Antibody Fv mutations against a Tylenchoidea dynein light chain

The starting design was an antibody Fv with no reliably predicted position on its target, a dynein light chain from Tylenchoidea. All structures and binding outcomes here came from a predictive model, not from experiment.

Target: MPNIDTRDDRKINEAEIFYFSTKMEADLGQICNLACKALQLNKTEWEIAKYLKMTLEEKIPPKWDVIVGKAFGAFITVDARNFMHFKIGRTYFVLHKL

Starting Fv: VH: EVQLVESGGGLIQPGGSLRLSCSASEFTLSDYFMTWVRQAPGKGLEWVSIINVGGNTSYADSVKGRFSISRDDSRNTLYLQMNSLRAEDTAVYYCARAQLGDDDLYISLPIDIWGQGTMVTVSS VL: QSALTQPPSASGSPGQSVTISCTGTRSDTRKSGYVSWYQQHPGKAPKLIISENSKRPSGVPARFSGSKSGNRASLTVSGLQTEDEADYYCSSYNFLEMRVVFGTGTKVTVL

Computed backbone of the complex, before any changes:
């Protein structure tokens, strides 16, 4: 979890957001909604991540990295201005827009 | 024609079990959300259970633990196993197809194809 | 389990308009709470007539229209015809719980 900018913990749609960059604020609803769809259209975490990556790249270009899981740690080098961390139900998402 | 046909309804005593079947024509059932909706005589629609494309299931509180939704992809058929039946389970049971709406900002689940219904009567 | 609130009945003469409300959809803080509408004639299965608040499926007459403002959805049947006499239900979907919610139902009578 980035320690640079902790905006607030809040819920948007069904998502509990731990961190989002200010640049993504206008897209939060759409991103959370697409993650919700990914969860309901796919069975495995890999399929969820792939669906979400492909759909985000179509609707909110240009490129995204997507990590999805019930339990994981991540220690990654990213631009915090393009980063989002949230959960829906018991599934955690880490997104980075390239 | 795209359609759903339910079967397996009938008269059963309280505490009994019954399995409903729903055959799908001209579409692949596993590509869609499938749901059971019931309607007691003279009453409104009540959602019972749903299975999504990924195979995850959910149930109304009134039936949780007693009913089980499943599908058999090789037969293109949806099932509702109903156990420990009660008088309040008396209803017409509809099998229905649903699909997530296209909107990227809001999730909706319109139910676009409905079967004709099968009657389940739970009476001693 | 929560239900969406609808008036129990509504009526109109042929050619008039009838509007049915549906209340209890989620507030619009994230623009959530899309509503679908279903028509059910006596002894028949329900039929989808409006999705996503206002979209009409193929084959549904243009006299059926839907809208939503805040937490209140509305179905309007304009140019009322005798075959429009039916029960009407709104519905919404709770994604996180994977639960469908129906309204209490409205019987439309054509006078």
């Amino acid at each position: 979890m980035p320690n640079i900018d902790t905006r607030d913990d809040r819920k948007i749609n069904e998502a509990e957001i731990f961190y989002f960059s200010t640049k993504m604020e206008a897209d939060l609803g759409q991103i959370c909604n697409l993650a919700c769809k990914a969860l309901q259209l796919n069975k495995t975490e890999w399929e969820i991540a792939k669906y979400l990556k492909m759909t985000l790249e179509e609707k909110i270009p240009p490129k995204w990295d997507v990590i999805v899981g019930k339990a994981f740690g991540a220690f990654i080098t990213v631009d915090a201005r393009n980063f989002m961390h949230f959960k829906i139900g018991r599934t955690y998402f880490v997104l980075h827009k390239l | 024609e795209v359609q759903l046909v339910e079967s397996g309804g009938g008269l059963i005593q309280p505490g009994g079990s019954l399995r409903l079947s729903c055959s799908a024509s001209e579409f692949t059932l596993s590509d869609y959300f499938m749901t059971w909706v019931r309607q007691a005589p003279g009453k409104g629609l009540e959602w019972v259970s749903i299975i999504n494309v990924g195979g995850n299931t959910s149930y109304a509180d009134s039936v949780k633990g007693r009913f089980s939704i499943s599908r058999d992809d090789s037969r293109n058929t949806l099932y509702l196993q109903m156990n420990s039946l009660r008088a309040e389970d008396t209803a017409v049971y509809y099998c229905a197809r649903a699909q997530l709406g296209d909107d990227d900002l809001y999730i909706s689940l319109p139910i676009d194809i409905w079967g004709q219904g099968t009657m389940v009567t739970v009476s001693s | 389990q929560s239900a969406l609130t609808q008036p129990p009945s509504a009526s109109g003469s042929p050619g008039q308009s009838v509007t049915i409300s549906c209340t209890g959809t989620r507030s619009d803080t994230r623009k959530s709470g899309y509503v679908s509408w279903y028509q059910q004639h006596p002894g028949k299965a329900p039929k989808l007539i409006i999705s996503e608040n206002s979209k009409r499926p193929s084959g549904v007459p243009a006299r059926f229209s839907g809208s939503k403002s805040g937490n209140r959805a509305s179905l309007t049947v304009s140019g009322l015809q005798t075959e429009d006499e039916a029960d009407y239900y709104c519905s919404s979907y709770n994604f996180l719980e994977m639960r469908v919610v129906f309204g209490t139902g409205t019987k439309v009578t054509v006078l």

Residues are numbered sequentially along each chain. Each round was compared with the template, meaning the best design up to that point.

Round 1 changed VH Val53 to Leu in CDR-H2 and VH Leu100 to Trp in CDR-H3. The predicted effect was neutral. Leu53 rested on target Leu41, and Trp100 on target Cys36, Lys37 and Gln40, but this added bulk brought no evident advantage, and the starting design remained the template.

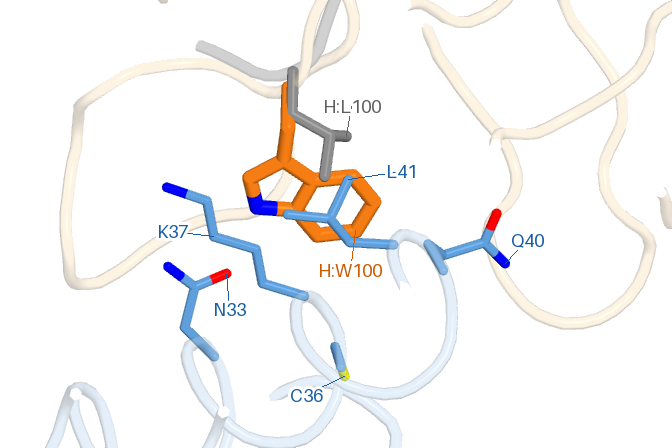
VH Leu100 to Trp, with the old side chain gray, the new one orange, and target residues including Cys36, Lys37 and Gln40 blue. Each close-up shows one of several predicted models, with close polar atoms joined by dashes; some don't hold up in repeat predictions, and the text doesn't count them.

Round 2 changed VH Asp104 to Glu and VH Ile107 to Leu, both in CDR-H3. This was computed to be strongly favorable. The Fv now had a defined pose, with Leu107 against target Cys36 and Lys37, and Glu104 grazing target Gly29, Gln30 and Asn33. Neither mutation could be credited alone, and both entered the template.

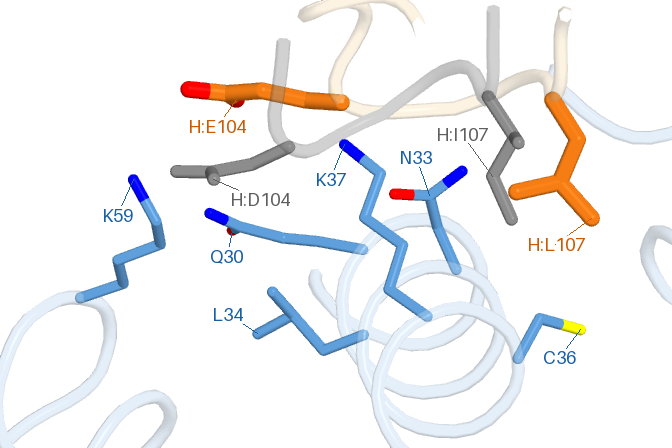
VH Asp104 to Glu and Ile107 to Leu near target Gln30, Asn33, Cys36 and Lys37.

Round 3 changed VH Leu105 to Asp and VH Tyr106 to Ser. The variant was less likely to bind, by the model, and was dropped. Leu105 had lain against target Gly29 and made a backbone hydrogen bond to target Asn13, whereas Asp105 only brushed target Asn33. Position 106 made marginal contact either way, so the lost hold at 105 may have mattered more.

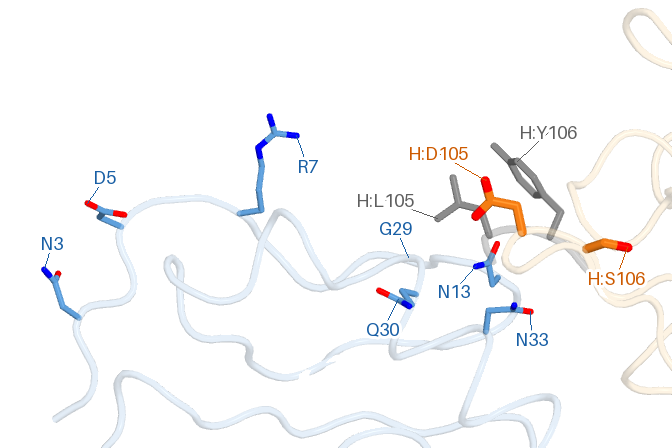
VH Leu105 to Asp and Tyr106 to Ser near target Asn13, Gly29 and Asn33.

Round 4 combined VH Leu105 to Asp with VH Leu107 to Ile. The predicted effect was strongly negative. Both leucines had touched the target, and without them no dependable pose emerged. Perhaps that arrangement relied on them, so the template kept both.

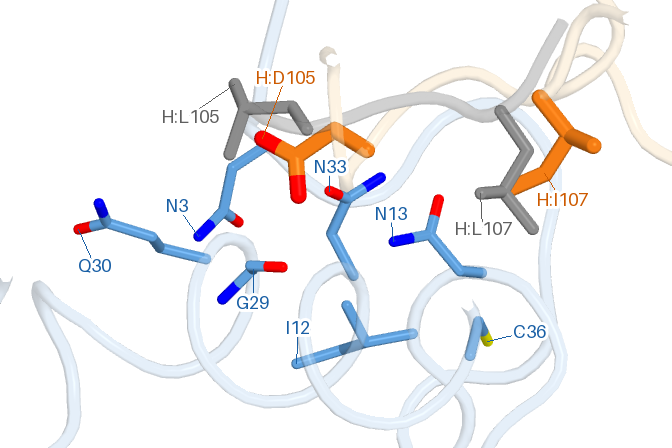
VH Leu105 to Asp and Leu107 to Ile, overlaid on the template's pose near target Asn13, Gly29 and Cys36.

Round 5 paired VH Leu100 to Asp with VH Leu107 to Ile. By the model, this design was far more likely to bind, and it became the template. Leu100 had merely leaned on target Lys37 and Leu41; Asp100 kept the Leu41 contact and formed a salt bridge with Lys37. The Fv shifted, moving residue 107 from target Cys36 and Lys37 onto Lys37, Gln40 and Leu41.

In CDR-H1, VH Ser30 and Asp31 gained a hydrogen bond and a salt bridge, respectively, to target Lys43, and VH Phe33 met target Leu41. Backbone hydrogen bonds from VH Gly54, Gly101 and Leu105 were lost. Since Ile107 also appeared in round 4, its value probably depended on the surrounding residues and pose.

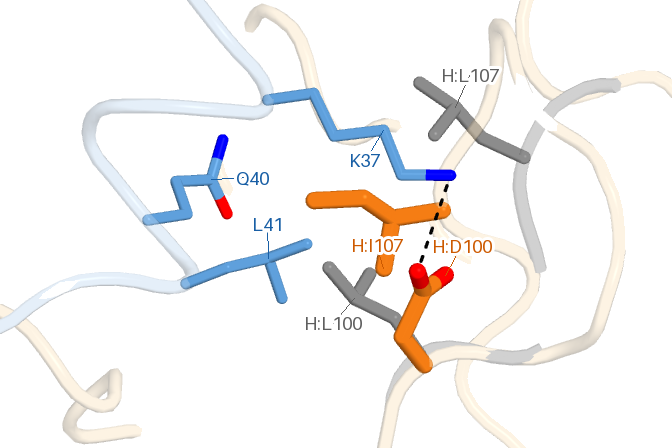
VH Leu100 to Asp and Leu107 to Ile at target Lys37, Gln40 and Leu41, with the old binder overlaid on the new pose.

Round 6 changed VH Phe33 to Gly and VH Asp100 to Tyr, which was computed to be very unfavorable. Glycine gave up the ring's packing on target Gln40 and Leu41, while Tyr100 still touched Leu41 but could not form a salt bridge with target Lys37. VH Asp102 took over that bridge, apparently without making up for the losses. Neither mutation was kept.

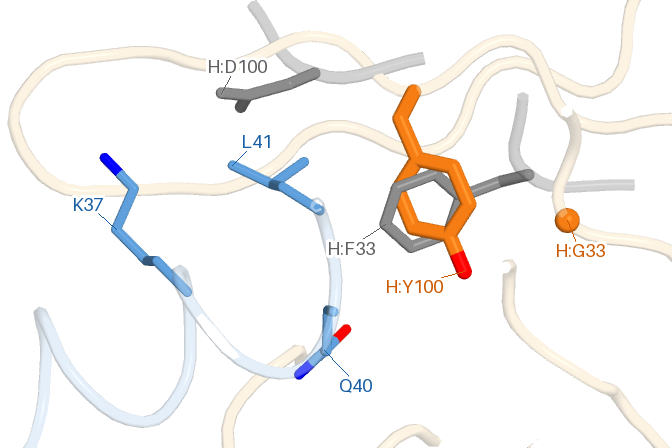
VH Phe33 to Gly and Asp100 to Tyr at target Lys37, Gln40 and Leu41.

Round 7 changed VH Glu104 to Lys and, in CDR-L3, VL Leu96 to Ile. Binding became much less likely, by the model, and the template stood. Glu104 had formed a salt bridge with target Lys59 despite nearby target Glu58, and Leu96 had touched target Asn13 and Cys36. The variant had no reliable pose. Repulsion from Lys59 was a plausible cause, although Ile96 could have contributed.

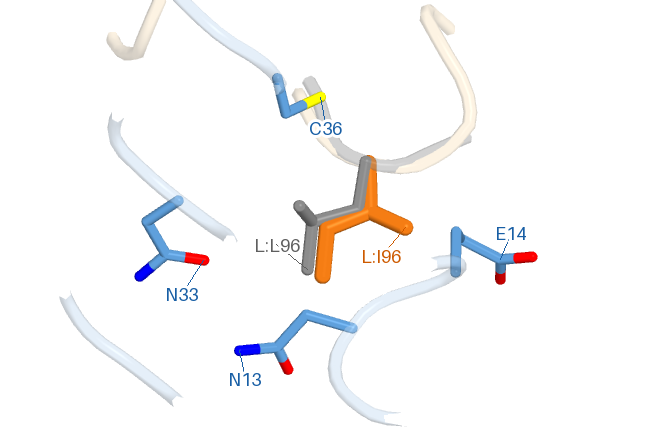
VL Leu96 to Ile, overlaid on the template's pose near target Asn13 and Cys36.

Round 8 changed VH Phe33 to Ser and VH Leu105 to Pro. The predicted effect was sharply negative, and the pair was discarded. Phe33 had covered target Gln40 and Leu41, and Leu105 had lain along target Gln30, Asn33 and Leu34. The model could no longer place the Fv with confidence, possibly because serine offered little packing surface or proline constrained the loop.

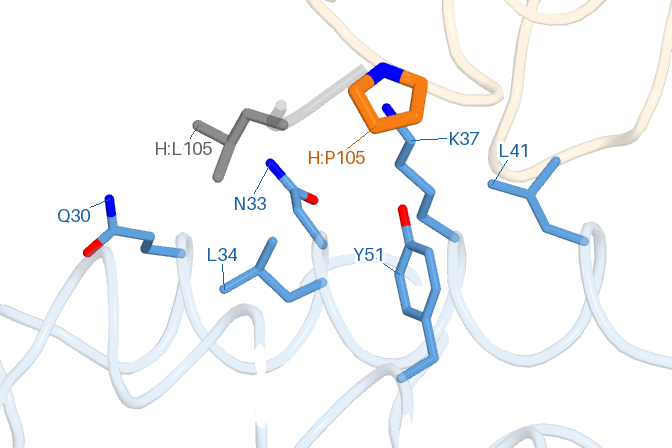
VH Leu105 to Pro, overlaid on the template's pose near target Gln30, Asn33 and Leu34.

Round 9 changed VH Asn56 to Gly in CDR-H2 and VH Leu105 to Asp. The result was computed to be favorable, and both joined the template. Gly56 lost only a glancing contact with target Leu39. Asp105 traded the leucine's packing for a salt bridge with target Lys59, and VH Glu104 gained a backbone hydrogen bond to target Lys37. Asp105 had made no such bridge in rounds 3 and 4, so the shifted pose may have given its charge a partner, though Gly56's share was unknown.

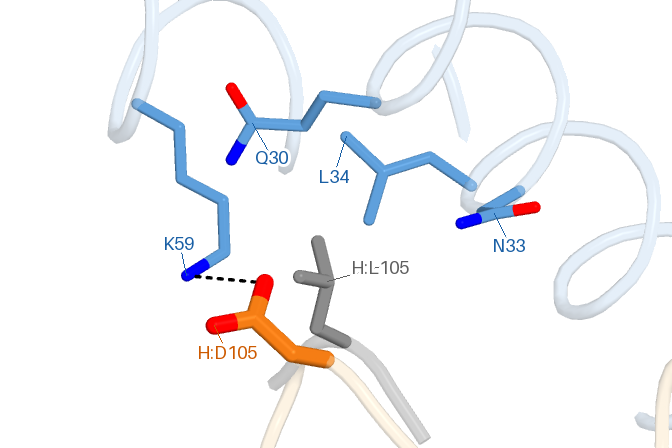
VH Leu105 to Asp near target Gln30, Asn33, Leu34 and Lys59.

Round 10 changed VH Asp31 to Gly and VL Phe95 to Leu in CDR-L3. The predicted effect was negative, leaving the template as it was. Leu95 preserved the phenylalanine's packing on target Asn33 and Cys36 and its backbone hydrogen bond to target Gln40. Gly31, however, lost the salt bridge to target Lys43, and as the Fv shifted, VH Ser30 and Val53 also left that lysine. This seemed the likelier cost.

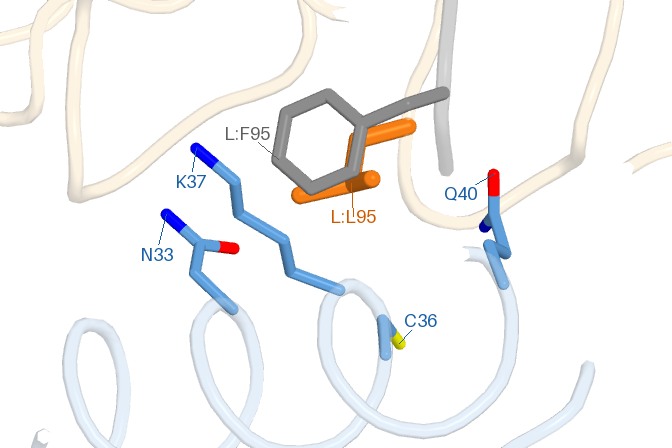
VL Phe95 to Leu at target Asn33, Cys36 and Gln40.

Round 11 combined VH Asp31 to Gly with VH Val53 to Ala. The model made this variant far less likely to bind, and it was set aside. Asp31's bridge was gone again, although VH Asp73 now paired with target Lys43. Ala53 retained the backbone-to-backbone hydrogen bond with target Gln40 and contact with Leu41, but fell short of the target's Asn42 and Lys43. VH Ile107 also left Leu41, suggesting a generally looser fit.

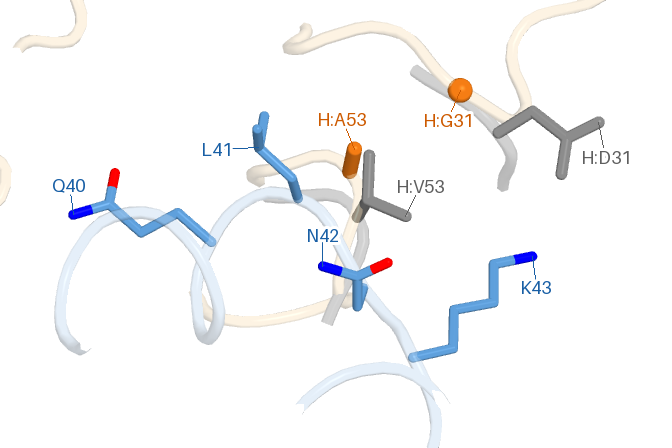
VH Asp31 to Gly and Val53 to Ala at target Gln40, Leu41, Asn42 and Lys43.

Round 12 changed VH Ile107 to Asp and VL Arg30 to Glu in CDR-L1. The pair was computed to be highly unfavorable and was not retained. Ile107 had nestled against target Lys37, Gln40 and Leu41, but Asp107 made no lasting contact, and VH Glu104 lost its bridge to target Lys59. VL position 30 had no stable contact either way, which pointed toward lost hydrophobic packing at 107.

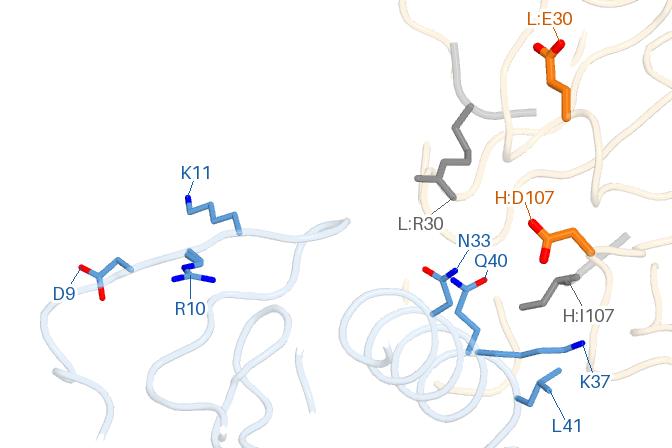
VH Ile107 to Asp and VL Arg30 to Glu, with target residues including Lys37, Gln40 and Leu41.

Round 13 changed VH Glu104 to Asp and VH Asp112 to Glu, both in CDR-H3. The predicted effect was heavily negative, so the template held. Glu104 had reached target Lys59, while Asp112 had no persistent target contact. The variant lacked a trustworthy pose, as had the starting design with Asp104. Glutamate's extra methylene may have mattered, though an indirect effect from Glu112 remained possible.

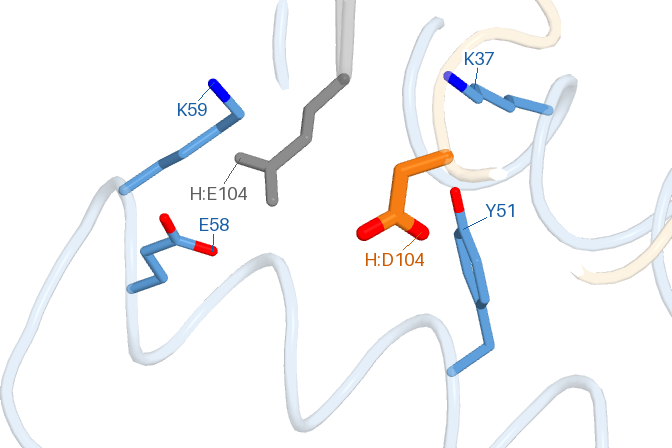
VH Glu104 to Asp, overlaid on the template's pose near target Lys37, Glu58 and Lys59.

Round 14 changed VH Asp105 to Glu and VL Leu96 to Gly. The variant was about as likely to bind, by the model, and did not replace the template. Glu105 exchanged the bridge to target Lys59 for packing on target Gln30 and Asn33 and a hydrogen bond to Asn33. Gly96 kept only faint contact where leucine had pressed on target Asn33 and Cys36, and VH Glu104 lost its backbone hydrogen bond. Gains and losses may have cancelled.

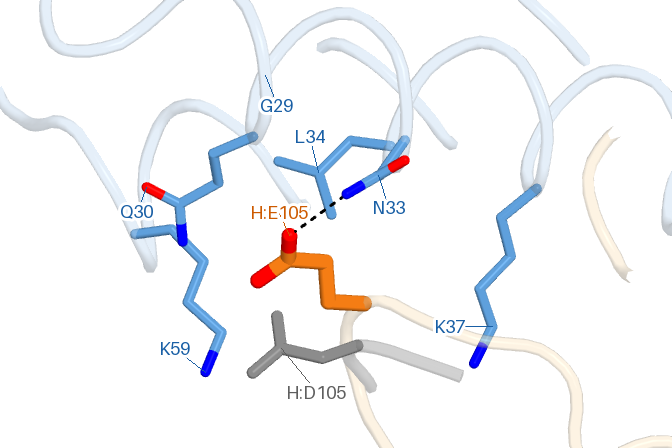
VH Asp105 to Glu near target Gln30, Asn33 and Lys59.

Round 15 changed VH Asn52 to Leu in CDR-H2 and VH Glu104 to Asn. This was computed to be strongly unfavorable and went no further. Leu52 touched target Gln40 as asparagine had. Asn104 kept the backbone hydrogen bond to target Lys37 but lost both packing and salt bridge with target Lys59. Relieving the like-charge encounter with target Glu58 apparently did not compensate.

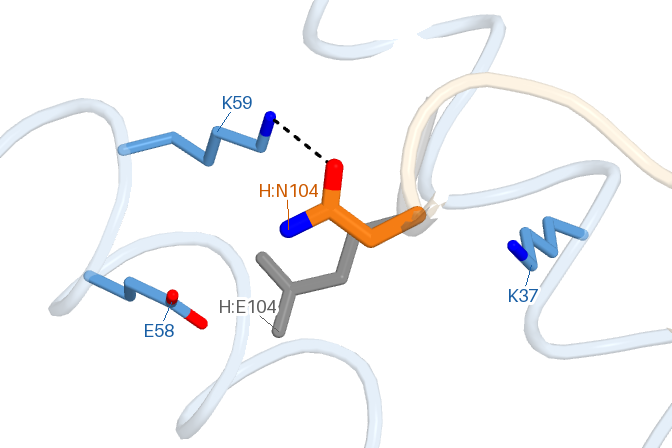
VH Glu104 to Asn near target Lys37, Glu58 and Lys59.

Round 16 changed VH Ser30 to Asp and VL Tyr93 to Leu in CDR-L3. Its predicted effect was strongly negative. Asp30 turned a hydrogen bond with target Lys43 into a salt bridge, but Leu93, lacking a hydroxyl, lost tyrosine's hydrogen bond to target Gln40, and the pose shifted. The lost bond may have outweighed the new charge pair, and neither mutation was adopted.

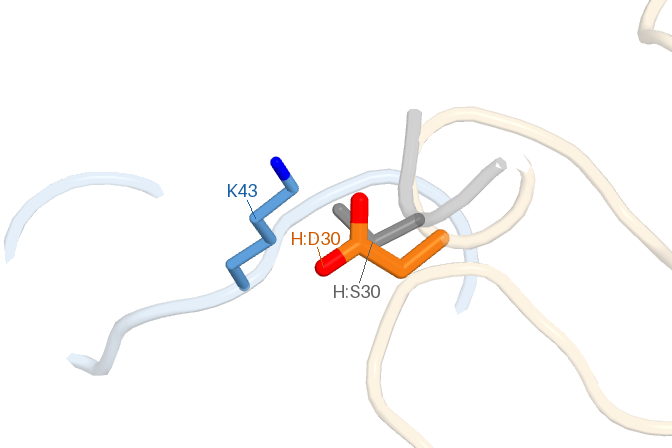
VH Ser30 to Asp beside target Lys43.

The best design was the round 9 template, with a confidently modelled interface and far more likely to bind than the start, by the model. It carried VH Asn56 to Gly, Leu100 to Asp, Asp104 to Glu and Leu105 to Asp.

Final Fv: VH: EVQLVESGGGLIQPGGSLRLSCSASEFTLSDYFMTWVRQAPGKGLEWVSIINVGGGTSYADSVKGRFSISRDDSRNTLYLQMNSLRAEDTAVYYCARAQDGDDEDYISLPIDIWGQGTMVTVSS VL: QSALTQPPSASGSPGQSVTISCTGTRSDTRKSGYVSWYQQHPGKAPKLIISENSKRPSGVPARFSGSKSGNRASLTVSGLQTEDEADYYCSSYNFLEMRVVFGTGTKVTVL

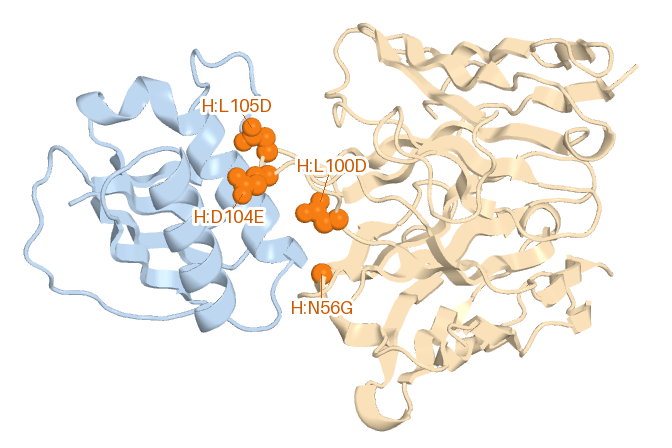
The final complex, with the target pale blue, the Fv pale orange, and side chains differing from the start as orange spheres.

Overall, the predictions favored acidic side chains facing the target's lysines: VH Asp31 at Lys43, VH Asp100 at Lys37, and VH Glu104 and Asp105 at Lys59. They also favored hydrophobic VH Phe33, Val53 and Ile107 around the target's helical Gln40 and Leu41, with VL Tyr93 hydrogen-bonding to Gln40 and VL Phe95 covering target Asn33 and Cys36. VH 105 and VL 96 appeared more tolerant.

The modelled outcomes argued against shortening, neutralizing or reversing VH Glu104, shrinking VH Phe33 or Val53, removing the acids at VH 31 or 100, charging VH 107, or losing VL Tyr93. Because mutations always came in pairs, these preferences remained inferences. Extra negative charge was not enough by itself, and seemed to help only where it reached a lysine while the packing around target Gln40 and Leu41 stayed intact.